Fitting a nanobody to a nuclear transport factor 2 family protein

How does a binder grip a surface that is partly oily and partly charged? The site on this nuclear transport factor 2 family protein from Rhodobacterales combines an alanine-rich helix, aromatic side chains and a pair of acidic residues. Covering the nonpolar parts frees water, but covering a polar group is costly unless it finds a new partner.

The target sequence: MTHPLPAPIAGYIEEDNAGGDTARWFAEDAEVRDEGSTHEGREAIATWKRAAHAAYDYRSAVTGVEPGAAEGQLIVTCHVTGSFPGGEVMLRYRFTLDDGLIARLEIAP

The starting nanobody: EVQLVESGGGLVQTGDSLRLSCAASGSLSSFDVSAWFRQAPGKQRELVARVRLSGTANYADFAKVRFTISRDTAKQTVYLQMSSLRPEDTAVYYCAVLRLLSVYWGQGTQVTVSS

The predicted pose of the binder on its target:
Amino acid sequence: MTHPLPAPIAGYIEEDNAGGDTARWFAEDAEVRDEGSTHEGREAIATWKRAAHAAYDYRSAVTGVEPGAAEGQLIVTCHVTGSFPGGEVMLRYRFTLDDGLIARLEIAP
Amino acid sequence: EVQLVESGGGLVQTGDSLRLSCAASGSLSSFDVSAWFRQAPGKQRELVARVRLSGTANYADFAKVRFTISRDTAKQTVYLQMSSLRPEDTAVYYCAVLRLLSVYWGQGTQVTVSS
């Protein structure tokens, strides 16, 4: 079930689940941080998404939304299903929004 | 964090075989998936092959017959054996390892297949 989210976050999740163009929801100089890796800019972010889908064939369902510590920050909890060990994982997405776009996304379990 | 260093690329002729190696600075068993991707100029990076921690391997359609991915856990190395190479296989080949949605990339190794 989808929770109400700011448009760029909702759009990103919808496009990610559809295998569509997720990069358009990010600022041109946005970054994604996953564990110890950083993906900077729309091209790198698109490459990251392609790799993750190629590896896991996953879908995300939002289960929780809470404000982050910083202004413009939201923490979105997702139940992610796919070809992970165990078939599923819970992930926390820390979004930082700026000017109506995603400026930063940090992903952790 | 992990560092990945690809090697084994080069210029070969149509029909040749080539073995790519990807040396990991850490334990490959820490990752759910080890994989090879490729990217030709002006094109999107695409999956070539992946191998899961379980040992199960999956291939892109163009690679199913001609390429084999394998892993040597003693050497912390991922291999891509390529045979019957064609000019359309020309690309930079990237090693990747993944844990959950986290992706770590190598720097890439160029493979050029001449006619």

All structures and binding outcomes here are computed, and none is measured. Numbering runs sequentially along each chain, without an antibody scheme. Every substitution is made in the nanobody's best design so far, called the reference.

If R to M at position 99, in CDR3, were built, would it beat the reference? Probably not; it is predicted to fall short. R99 forms a salt bridge with target E35, whereas neutral methionine only grazes target Y56. The lost charge pairing is the likely cost.

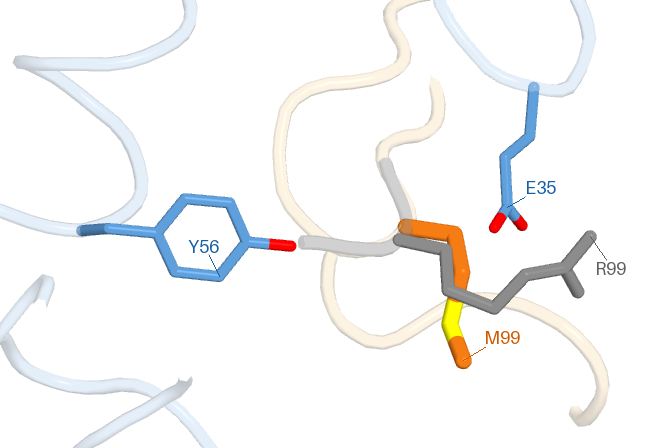
R to M at position 99 is shown with target E35 and Y56, with the old side chain gray, the new one orange and target residues blue. Here and below, any dashes link polar atoms that lie close in one sampled model; the description keeps to bonds found in a majority of the models.

D to I at position 32, in CDR1, with R to F at position 50, in CDR2: keep or toss? Toss; predicted binding is far worse. D32 hydrogen-bonds to target Y56, and R50 to the backbone of target A54 and A55. Neither new side chain can do this, but the variant cannot be placed reliably on the target, and the blame cannot be divided.

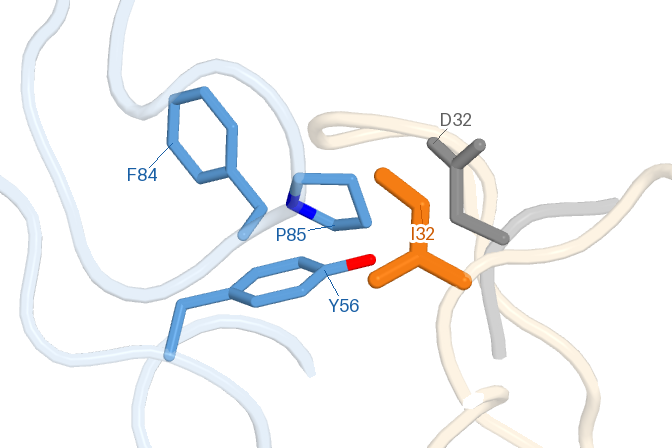
D to I at position 32 is shown with target Y56, F84 and P85.

After S to T at position 34, in CDR1, how well does the nanobody bind? Probably about as well as before. Neither residue touches the target steadily, so the extra methyl group seems to matter little. Serine stays.

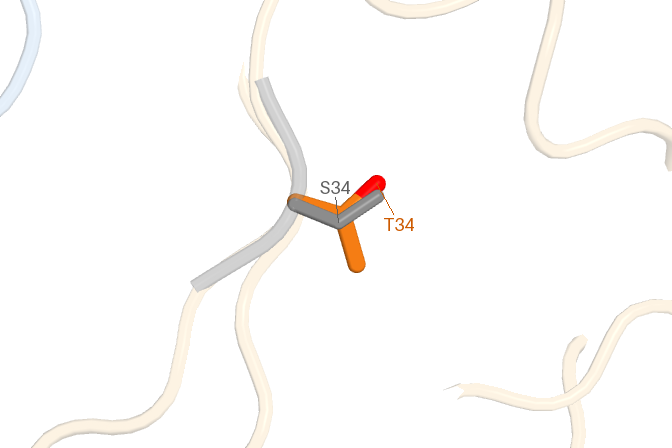
S to T at position 34 is shown, with no target residue near enough to draw.

Do V to F at position 103 and Y to F at position 104, both in CDR3, make a weaker binder? Yes, far weaker in the prediction. F103 keeps valine's backbone bonds and reaches target A52, but F104, lacking a hydroxyl, loses tyrosine's hydrogen bonds to target E35 and G36. Binder L101 also loses its bond to target W48. Either added bulk or the missing hydroxyl could be responsible.

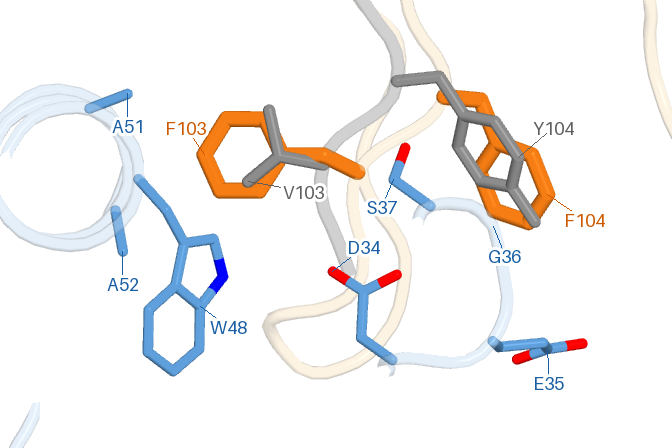
V to F at position 103 and Y to F at position 104 are shown with target D34, E35, G36, S37, W48, A51 and A52.

Would a variant with D to F at position 32 and R to F at position 99 outdo the reference? It is expected to fall short. F32 gains contact with target F84 but gives up the hydrogen bond to Y56, and F99 forfeits the E35 salt bridge. The rings apparently cannot repay these combined losses.

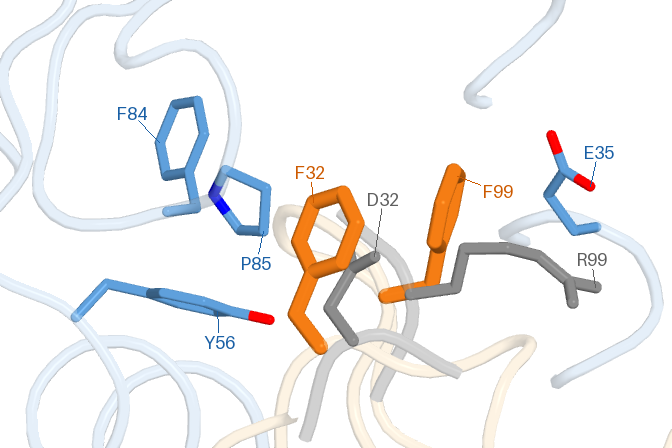
D to F at position 32 and R to F at position 99 are shown with target E35, Y56, F84 and P85.

Is R to G at position 52, in CDR2, one to keep or toss? Either; modelled binding is about the same. The arginine's hydrogen bond to target S83 disappears, while binder S102 gains bonds to target D34, perhaps compensating. The reference keeps R52.

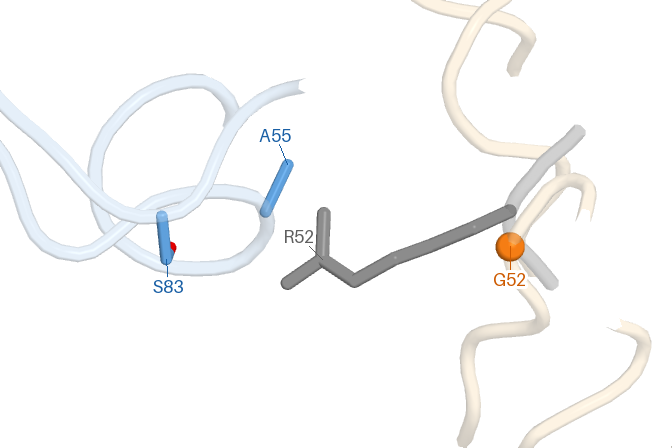
R to G at position 52 is shown with target A55 and S83.

How well does the nanobody bind after D to N at position 32? Probably less well. Asparagine preserves the contacts with target Y56 and P85, although binder L100 and L101 lose touch with target V89 and F84, respectively. A charged aspartate may be the better hydrogen-bond acceptor, but the local contacts alone do not explain the drop.

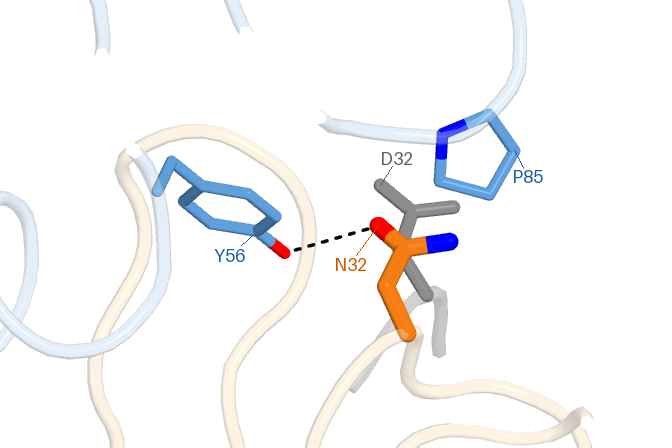
D to N at position 32 is shown with target Y56 and P85.

Do T to V at position 56, in CDR2, and L to F at position 98, in CDR3, weaken binding? No, it is predicted to be about unchanged. Position 56 has no steady target contact either way. F98 adds contact with target A51 but loses leucine's backbone bond to Y56, possibly an even trade. Neither is carried forward.

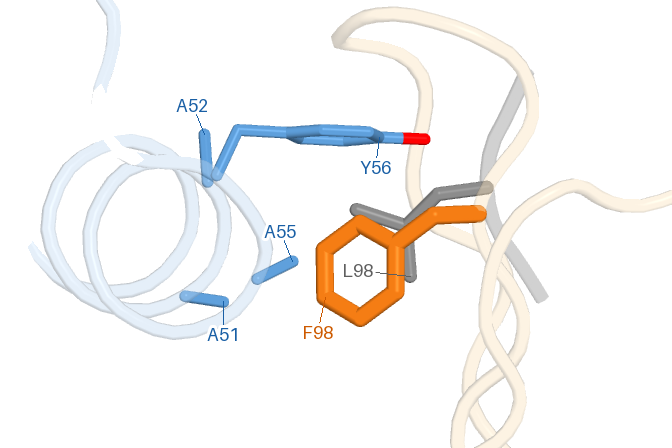
L to F at position 98 is shown with target A51, A52, A55 and Y56.

Suppose we build S to F at position 102, in CDR3: does it beat the reference? Most likely, yes. Serine rests against target D34 alone, while the ring also reaches E35, I107 and P109. Covering the nonpolar I107 and P109 plausibly supplies the gain. This variant becomes the reference.

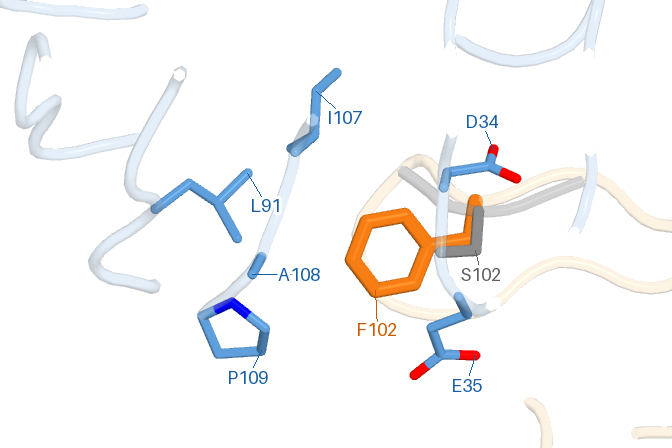
S to F at position 102 is shown with target D34, E35, L91, I107, A108 and P109.

Should we keep or toss S to A at position 34 with F to S at position 102? Toss; computed binding worsens. Position 34 still has no steady contact, and serine at 102 gives up target E35, I107 and P109. Undoing the previous gain is the simplest explanation, though alanine's share is unknown.

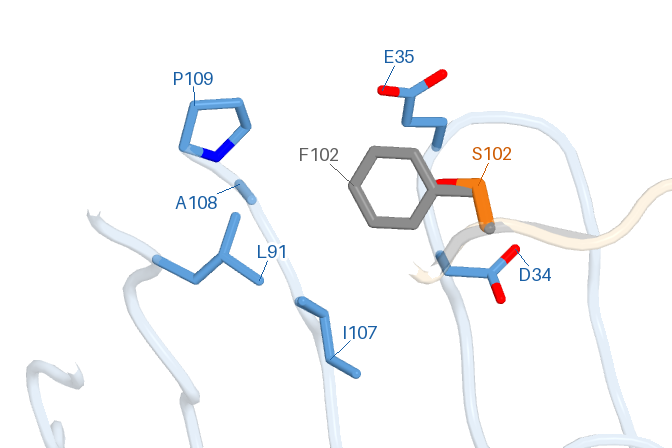
F to S at position 102 is shown with target D34, E35, L91, I107, A108 and P109.

After L to S at position 98, how does binding fare? It is predicted to decline. Serine adds a hydrogen bond to target Y56 but loses leucine's contact with A55. Since phenylalanine seemed tolerated here, nonpolar bulk may be worth more than an extra polar bond.

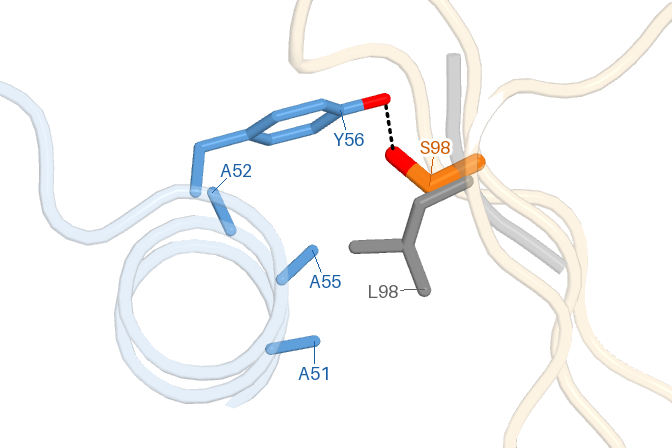
L to S at position 98 is shown with target A51, A52, A55 and Y56.

Do R to I at position 50 and F to S at position 102 make a weaker binder? No, a stronger one by prediction, and it becomes the reference. I50 only brushes target A54, losing arginine's backbone bonds, while S102 hydrogen-bonds to target D34. Because this design differs from the start only at position 50, isoleucine earns the credit. Its sparse contacts do not say why; perhaps removing a bulky charge beside the alanines lets the interface settle.

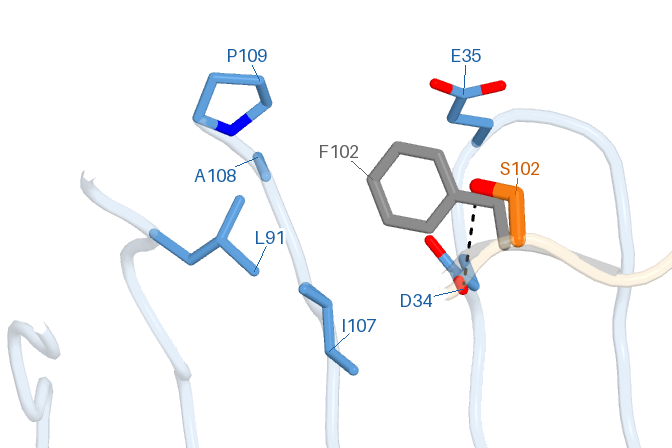
F to S at position 102 is shown with target D34, E35, L91, I107, A108 and P109.

Built with R to L at position 52, would the nanobody surpass the reference? No, it is predicted to fall far short. In this reference R52 bonds to the backbone of target A55, and leucine makes no steady contact. Binder Y104 also loses its bond to target E35. Glycine was tolerated earlier, when binder R50 held A55, so R52 may have inherited that job.

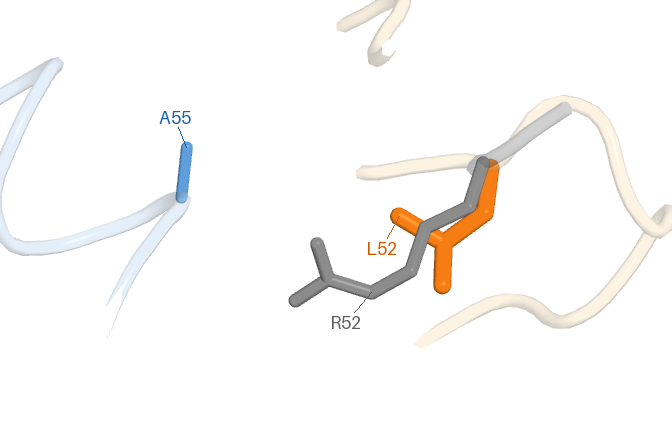
R to L at position 52 is shown with target A55.

V to Y at position 33, in CDR1: keep or toss? Toss; modelled binding is much worse. Tyrosine retains valine's contacts with target A55 and Y56 and bonds to the A55 backbone, but binder R52 loses its own bond there. The large ring may be crowding out the arginine.

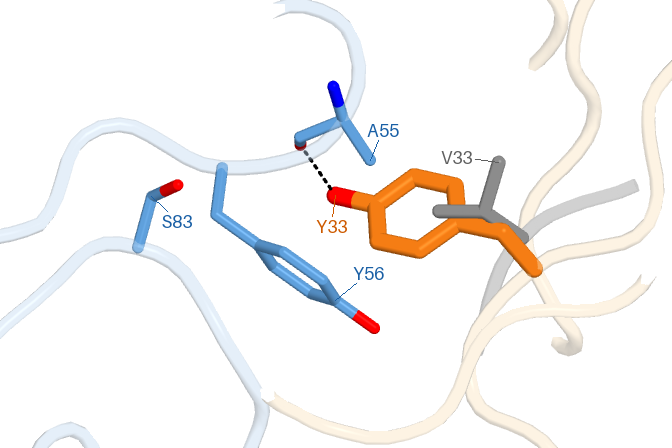
V to Y at position 33 is shown with target A55, Y56 and S83.

With L to F at position 101, in CDR3, how well does the nanobody bind? Probably better than before. Phenylalanine keeps leucine's backbone bond to target W48 and its contacts with Y58 and L91, and adds A52 and I107. Filling this hydrophobic pocket more fully seems to outweigh the backbone bonds lost at binder S102 and V103. This is the new reference.

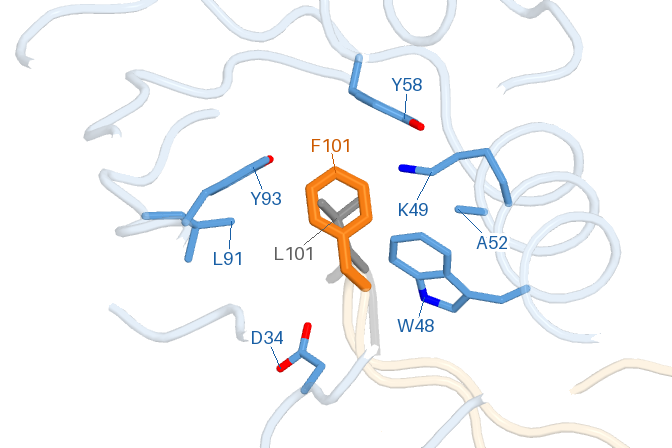
L to F at position 101 is shown with target D34, W48, K49, A52, Y58, L91 and Y93.

Does I to V at position 50 weaken the binder? Yes, according to the prediction. Isoleucine lightly touches target A54 and A55, valine only A54, and binder F101 loses contact with target I107. The missing carbon may affect how the whole nanobody seats.

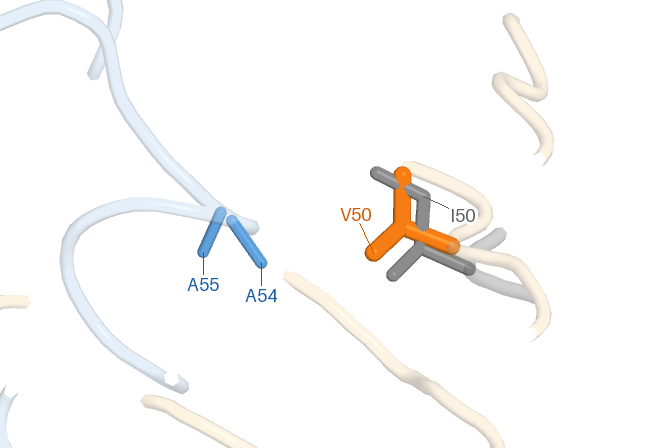
I to V at position 50 is shown with target A54 and A55.

Would D to Y at position 32 with V to M at position 103 beat the reference? Probably not; predicted binding drops. Y32 reaches target F84 but loses the bond to Y56. M103 extends beyond target W48 to S37, H39 and A51, while binder Q44 and L47 let go of the helix. The two effects cannot be separated.

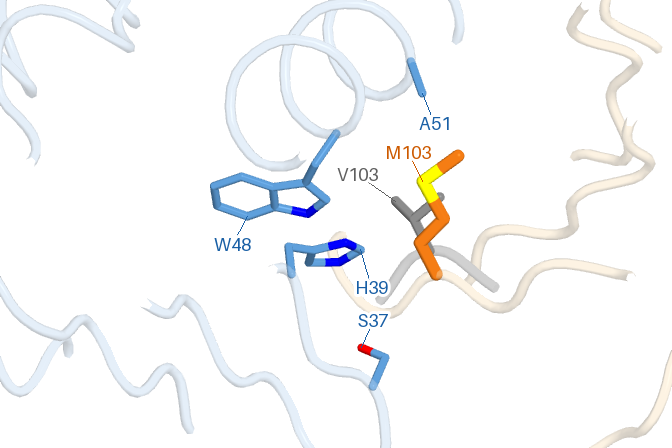
V to M at position 103 is shown with target S37, H39, W48 and A51.

The best design overall carries R to I at position 50 and L to F at position 101. It is predicted to bind far better than the start, with a confidently modelled interface.

Its sequence: EVQLVESGGGLVQTGDSLRLSCAASGSLSSFDVSAWFRQAPGKQRELVAIVRLSGTANYADFAKVRFTISRDTAKQTVYLQMSSLRPEDTAVYYCAVLRLFSVYWGQGTQVTVSS

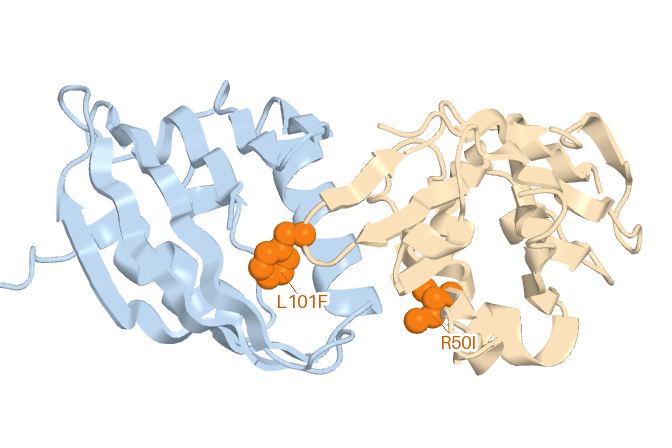
The whole final complex is shown with the target pale blue, the binder pale orange and the side chains that differ from the start as orange spheres.

What does this target want from a binder? The predictions favor a hydrophobic CDR3 core, with phenylalanine at 101 among target A52, Y58, L91 and I107, and L98 and L100 against target Y56. Framework F37, L47 and W105 cover the target helix, with isoleucine preferred nearby at 50. Around this core they favor specific polar partners: binder D32 for target Y56, R99 for E35, and R52 for the A55 backbone once position 50 is isoleucine. Position 102 can offer serine to target D34 or a ring to I107 and P109, though the ring is untested alongside I50 and F101.

The predictions argue against removing the charges at 32 and 99, shrinking 98 to serine or 50 to valine, and putting a large ring at 33. Larger residues at 103 also fare poorly, though only ever in paired substitutions. An added contact appears to help only when it is worth more than whatever it displaces.